Antibody swaps against a Cytophagales STAS/SEC14 domain-containing protein

This site on a STAS/SEC14 domain-containing protein from Cytophagales posed a mixed chemical problem. A helix ran from greasy side chains at one end to glutamines and a histidine at the other, with charged loops nearby. A binder had to cover the nonpolar surface without stranding polar groups away from water. Every structure and binding effect described here was predicted by computer, and none was measured.

Target sequence: MTLISTVTTFRRPDGHVFLTAERNRTEGWIHARWSGVQTLDTVRQGGLAYVQMLREEPCSKLLNDHSELVGRFTDANDWIAQVWTPQILQAGLRYFAQVLSPGIFGQMSIQDLHQRIEGVFELKMFSDVEEAKAWLRSVD

Starting antibody Fv: VH: QVQLQESGAGLVKPSETLSLTCGVAGGSISSDGWSWIRQPPGKGLEWIGEIYYIGVANYNPSLKSRVTISVDTSKSQFSLKLSSVTAADTAVYYCARLTDDLDDGIAIDYWGQGTLVTVSS VL: DIQMTQSPSILSASVGDRVTITCRASQSIDTELAWYQQKPGKAPTLVIYDASKLYSGVPSRFSGTESGTEFTLTISSLQPDDFATYYCQQLLLTPLTFGQGTKLEIK

Numbering runs sequentially along each chain. Antibody residues are marked VH or VL, and unmarked residues belong to the target. Each candidate was made from the best design so far and compared with it.

The first candidate carried VH I54F, at an isoleucine that lay against His114 and Met125. The swap was predicted to be very helpful and was kept. The phenylalanine retained both neighbours and added Leu100 and Gln111, suggesting that the ring filled spare room between helix and strand. Elsewhere, VH Tyr52 gained a hydrogen bond to Gln107, while VL Thr94 met Ile104 and formed a backbone hydrogen bond with Pro102.

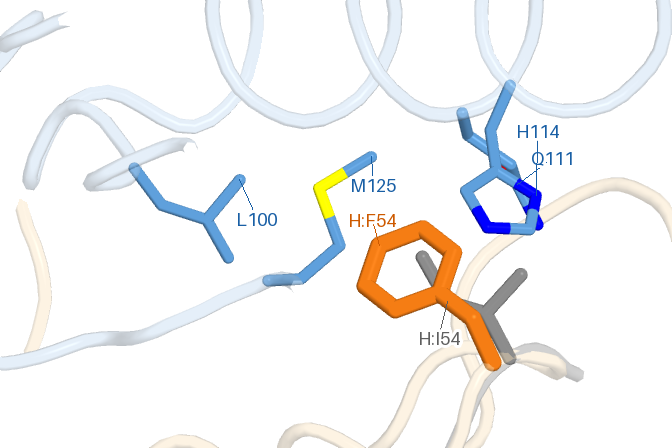
VH I54F among Leu100, Gln111, His114 and Met125, with the old side chain gray, the new one orange and target residues blue. In every panel, a dashed line is a polar contact in that particular model; the discussion ignores those that don't recur across predictions.

VH L98Y replaced a leucine resting on Ile104 and Met108. It was predicted to be very harmful and was dropped. No reliable binding arrangement emerged, so crowding by the larger ring was only a possible explanation.

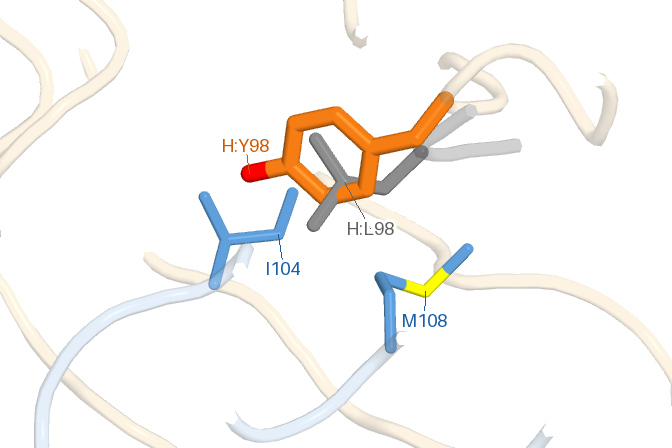
VH L98Y beside Ile104 and Met108.

VH F54M/I106V changed the new phenylalanine and an isoleucine touching Ile104, Phe105 and Met108. Predicted to be harmful, the pair was set aside. The methionine lost Leu100 and Met125, the valine kept only Phe105, and VL Thr94 left Ile104. Thinner nonpolar coverage was the likely cost, though either swap could have been responsible.

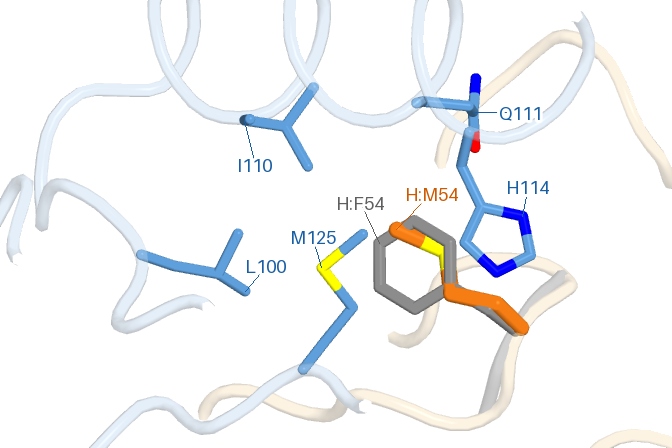
VH F54M with Leu100, Ile110, Gln111, His114 and Met125.

VH L98D returned to the leucine over Ile104 and Met108. This swap was predicted to be very harmful, so leucine stayed. The complex could not be modelled with confidence, but a carboxylate would probably pay heavily for leaving water to sit among greasy side chains.

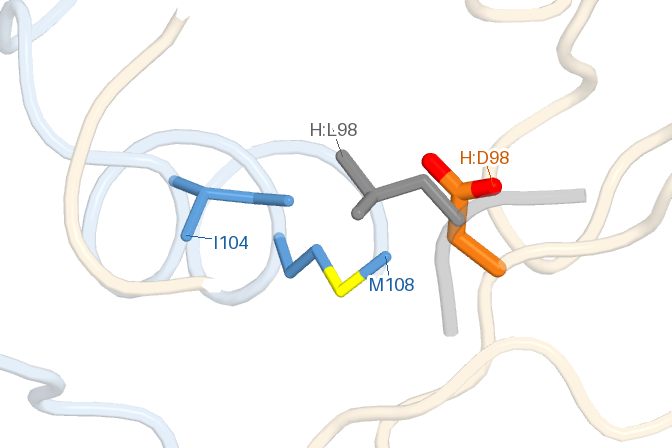
VH L98D beside Ile104 and Met108.

Next came VH Y52D/VL T94I. The tyrosine had lain along Gln107, Met108 and Gln111, hydrogen bonding to Gln107, while the threonine had touched Ile104 and bonded to Pro102 through the backbone. The combination was predicted to be very harmful and was discarded. It gave no dependable structure. Trading a broad ring for a charge was a plausible cause, but the swaps were not separated.

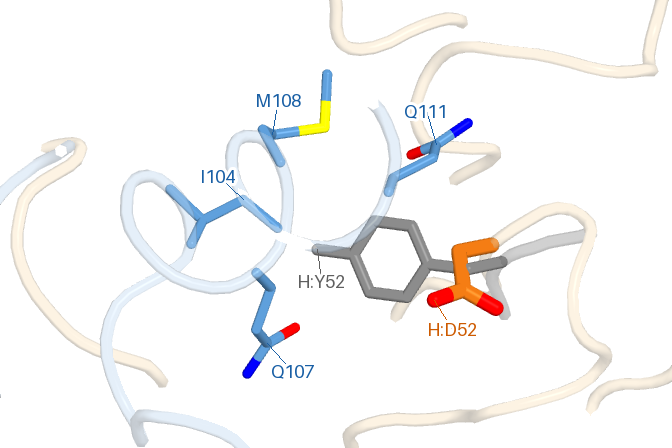
VH Y52D with Ile104, Gln107, Met108 and Gln111.

VH I106F put a ring where isoleucine met Ile104, Phe105 and Met108. It was rejected, with a predicted effect that was very harmful. The ring reached the same residues, and VL Thr94 gained a hydrogen bond to the Pro102 backbone. However, VH Tyr52 lost its close fit with Gln111, VH Tyr53 with His114, and VL Thr94 with Ile104. The extra bulk may have disturbed how the other loops sat.

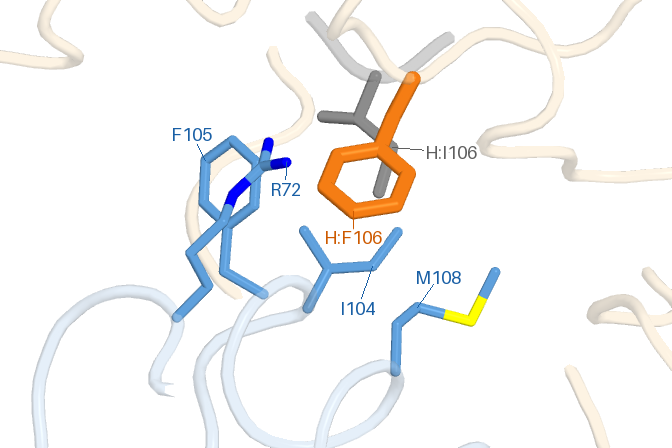
VH I106F with Arg72, Ile104, Phe105 and Met108.

VH G105T added a side chain to a glycine that only grazed Arg72 and Phe105. The prediction was that it would be very harmful, and glycine remained. The threonine found no consistent partner, so contacts did not explain the result. The loop may have needed glycine's small size or backbone freedom.

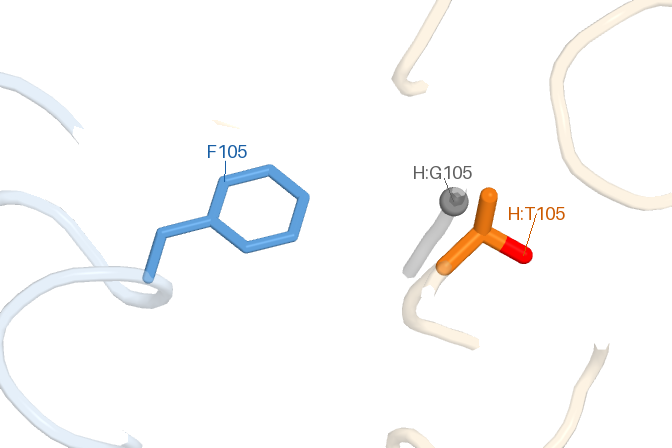
VH G105T near the target's Phe105.

VH D32G/G33A altered an aspartate whose backbone bonded to Gln111 and a glycine that brushed Met108. Together they were predicted to be helpful and were carried forward. The bond to Gln111 survived, the alanine lightly touched Met108 and Gln111, and VL Thr94 lost its backbone bond to Pro102. These contacts offered no clear reason for the gain, which might have come from removing a charge or reshaping the loop.

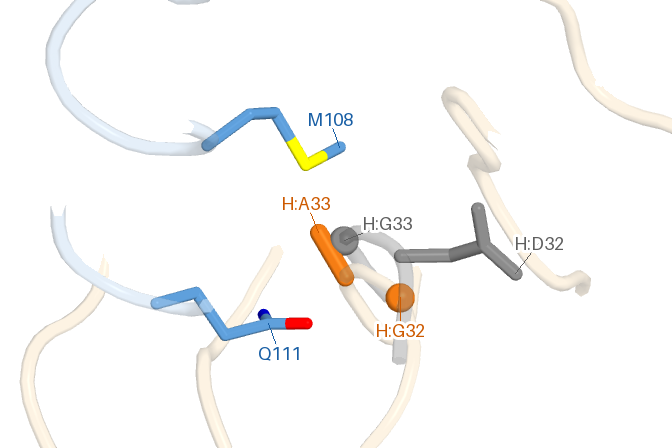
VH D32G/G33A beside Met108 and Gln111.

VH Y53Q replaced a tyrosine that covered Gln111, His114 and Gln115 and hydrogen bonded to His114 and the Gln115 backbone. The swap was predicted to be harmful and was not kept. Glutamine bonded to Gln111 and His114 but lost the broad surface contact, suggesting that hydrogen bonds alone could not stand in for the ring.

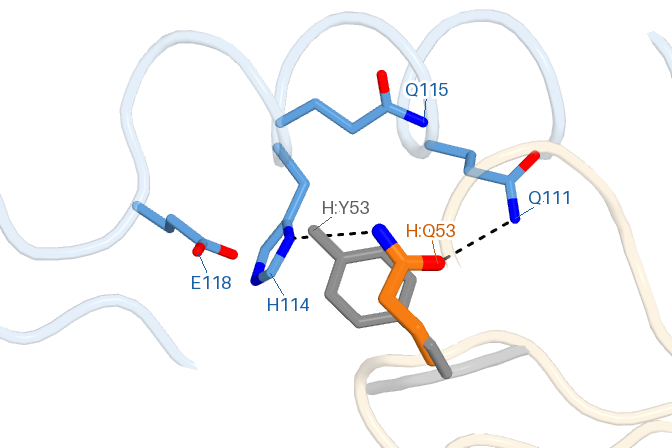
VH Y53Q with Gln111, His114, Gln115 and Glu118.

VH V56W enlarged a valine sitting against Leu100 and Met125. Tryptophan was predicted to be harmful, so valine stayed. The new ring kept both neighbours and also reached Phe126 and Ser127. The wider contact did not account for the loss, though fitting so large a group may have introduced strain.

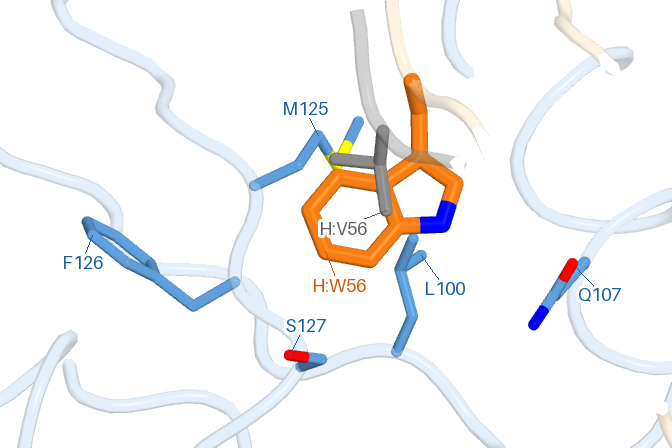
VH V56W with Leu100, Gln107, Met125, Phe126 and Ser127.

VH G32H/Y52T changed the glycine bonded to Gln111 and the tyrosine spanning Gln107, Met108 and Gln111. This candidate, predicted to be harmful, was dropped. Histidine preserved the backbone bond, while threonine held Gln107 and met Ile104 but gave up Met108 and Gln111. The antibody shifted, bringing VH Ala33 onto Met108 and VH Glu50 onto Ile104. VH Tyr53 gained a backbone bond to Gln111 but lost its fit against His114 and its hold on Gln115. That rearrangement probably mattered, although neither swap was isolated.

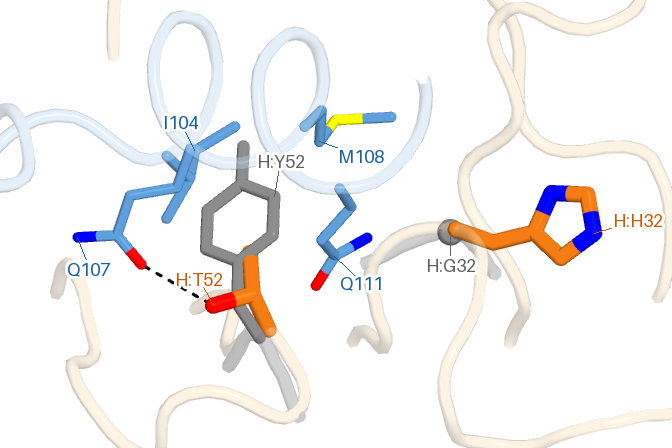
VH G32H/Y52T with Ile104, Gln107, Met108 and Gln111, the old binder overlaid on the new pose.

VH S31R/VL E32I replaced a serine skimming Gln111 and Gln115 and a glutamate lying against Phe105. The pair was predicted to be helpful and gave the new best design so far. Isoleucine kept the Phe105 contact, and arginine made only glancing contact with Gln111, Asp112 and Gln115. A nonpolar partner for Phe105, a positive charge near Asp112, or both could have contributed.

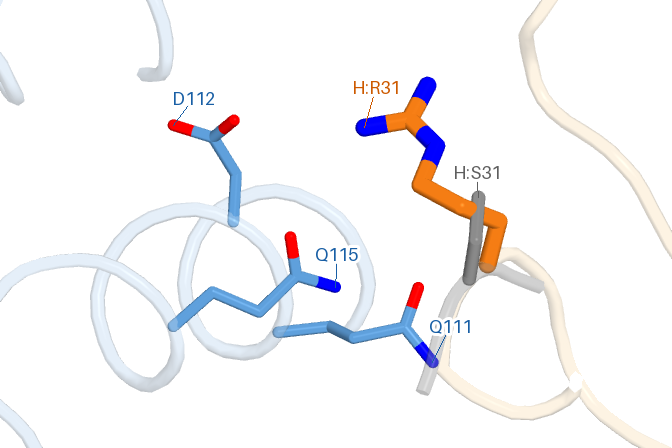
VH S31R near Gln111, Asp112 and Gln115.

VH S30R changed a serine whose backbone hydrogen bonded to Gln115. Arginine was predicted to be helpful and was retained. It preserved that bond and added a salt bridge to Glu118. Because the swap came alone, this charge pairing was the likely source of the gain.

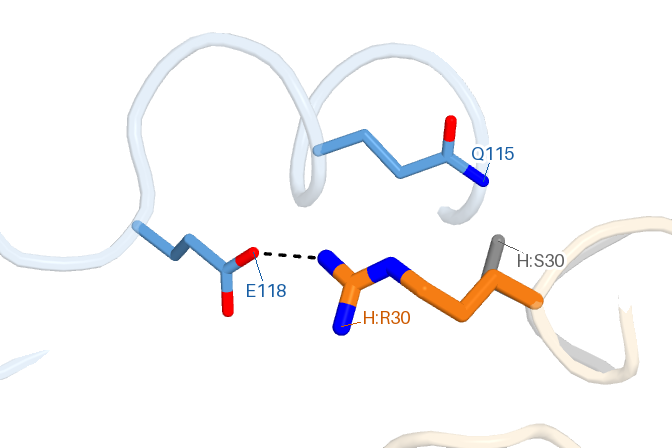
VH S30R with Gln115 and Glu118.

VH I106L revisited the isoleucine, which by then touched Ile104 and Phe105. The swap was predicted to be harmless but no real improvement, so isoleucine stayed. Leucine held both contacts and added Met108. Its matching size and greasiness probably made the two nearly interchangeable.

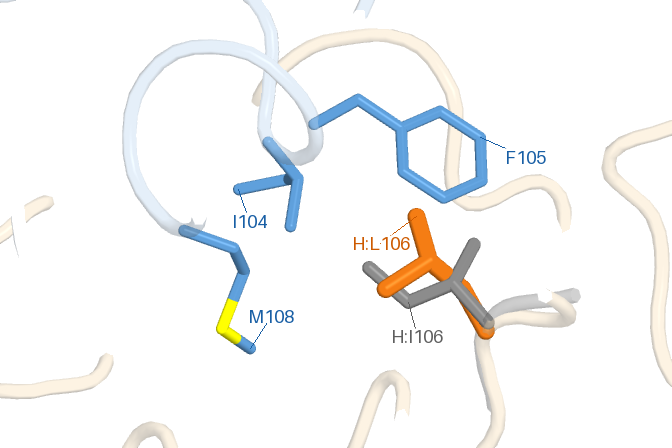
VH I106L with Ile104, Phe105 and Met108.

VH I106G/VL L93R removed that same isoleucine side chain and replaced a leucine resting on Pro102. The candidate was predicted to be harmful and was discarded. Glycine scarcely reached Ile104 and Phe105, while arginine still lay against Pro102. Lost nonpolar contact was a reasonable explanation, though the added charge could also have played a part.

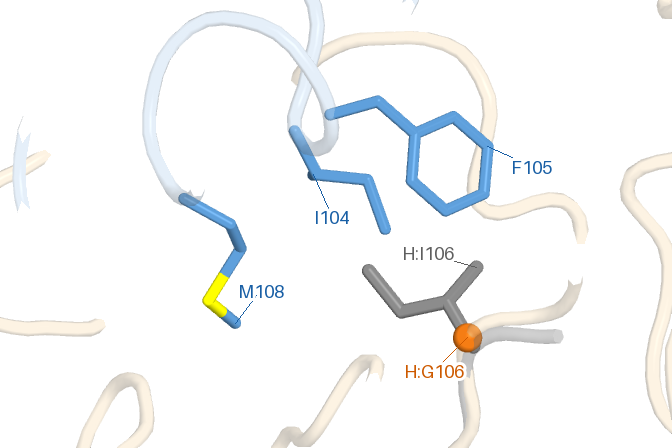
VH I106G with Ile104, Phe105 and Met108.

VH Y53S/L98V shortened the tyrosine over Gln111, His114 and Gln115 and the leucine over Ile104 and Met108. These swaps were jointly predicted to be harmful and were left out. Serine only brushed Gln111, valine kept both its neighbours, and VH Tyr52 lost its hydrogen bond to Gln107. The missing ring was a plausible cause, consistent with VH Y53Q, but valine's share remained unknown.

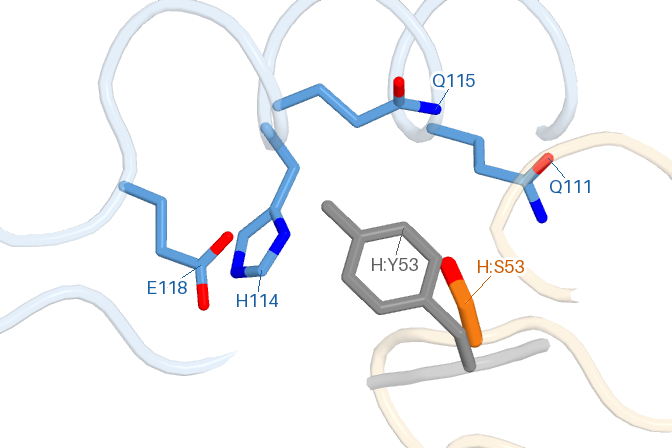
VH Y53S with Gln111, His114, Gln115 and Glu118.

The best design overall carried VH S30R/S31R/D32G/G33A/I54F and VL E32I. It was predicted to be far better than the starting antibody, with a confidently modelled interface.

Final sequence: VH: QVQLQESGAGLVKPSETLSLTCGVAGGSIRRGAWSWIRQPPGKGLEWIGEIYYFGVANYNPSLKSRVTISVDTSKSQFSLKLSSVTAADTAVYYCARLTDDLDDGIAIDYWGQGTLVTVSS VL: DIQMTQSPSILSASVGDRVTITCRASQSIDTILAWYQQKPGKAPTLVIYDASKLYSGVPSRFSGTESGTEFTLTISSLQPDDFATYYCQQLLLTPLTFGQGTKLEIK

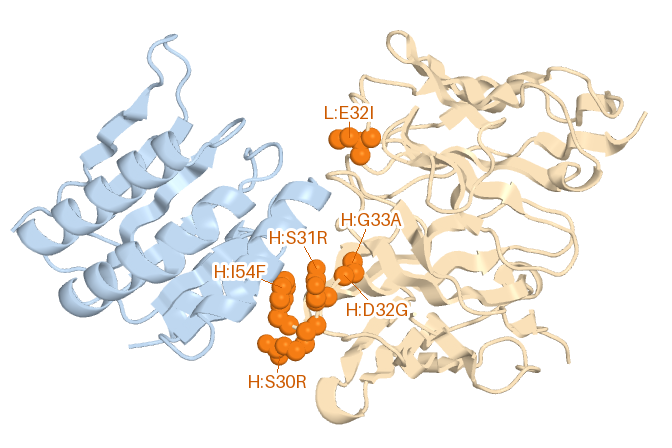
The final complex, with the target pale blue, the antibody pale orange and side chains that differ from the start as orange spheres.

Overall, the predictions favored medium-sized aliphatic side chains over Ile104, Phe105 and Met108: leucine at VH 98 and isoleucine or leucine at VH 106, accompanied by VL Leu96 and VL Ile32. Along the helix they favored aromatic rings, with VH Tyr52 and VH Tyr53 combining surface contact and hydrogen bonds, and VH Phe54 reaching Leu100 and Met125 beside a compact VH Val56. At the rim they favored complementary charge, with VH Arg30 facing Glu118, while the unchanged VH Asp104 paired with Arg72.

The predictions argued against tyrosine or aspartate at VH 98, phenylalanine at VH 106, tryptophan at VH 56 and threonine in place of VH Gly105. Every candidate that removed a ring from VH 52, 53 or 54, or shrank VH 106, also fared worse, although most of those carried a second swap.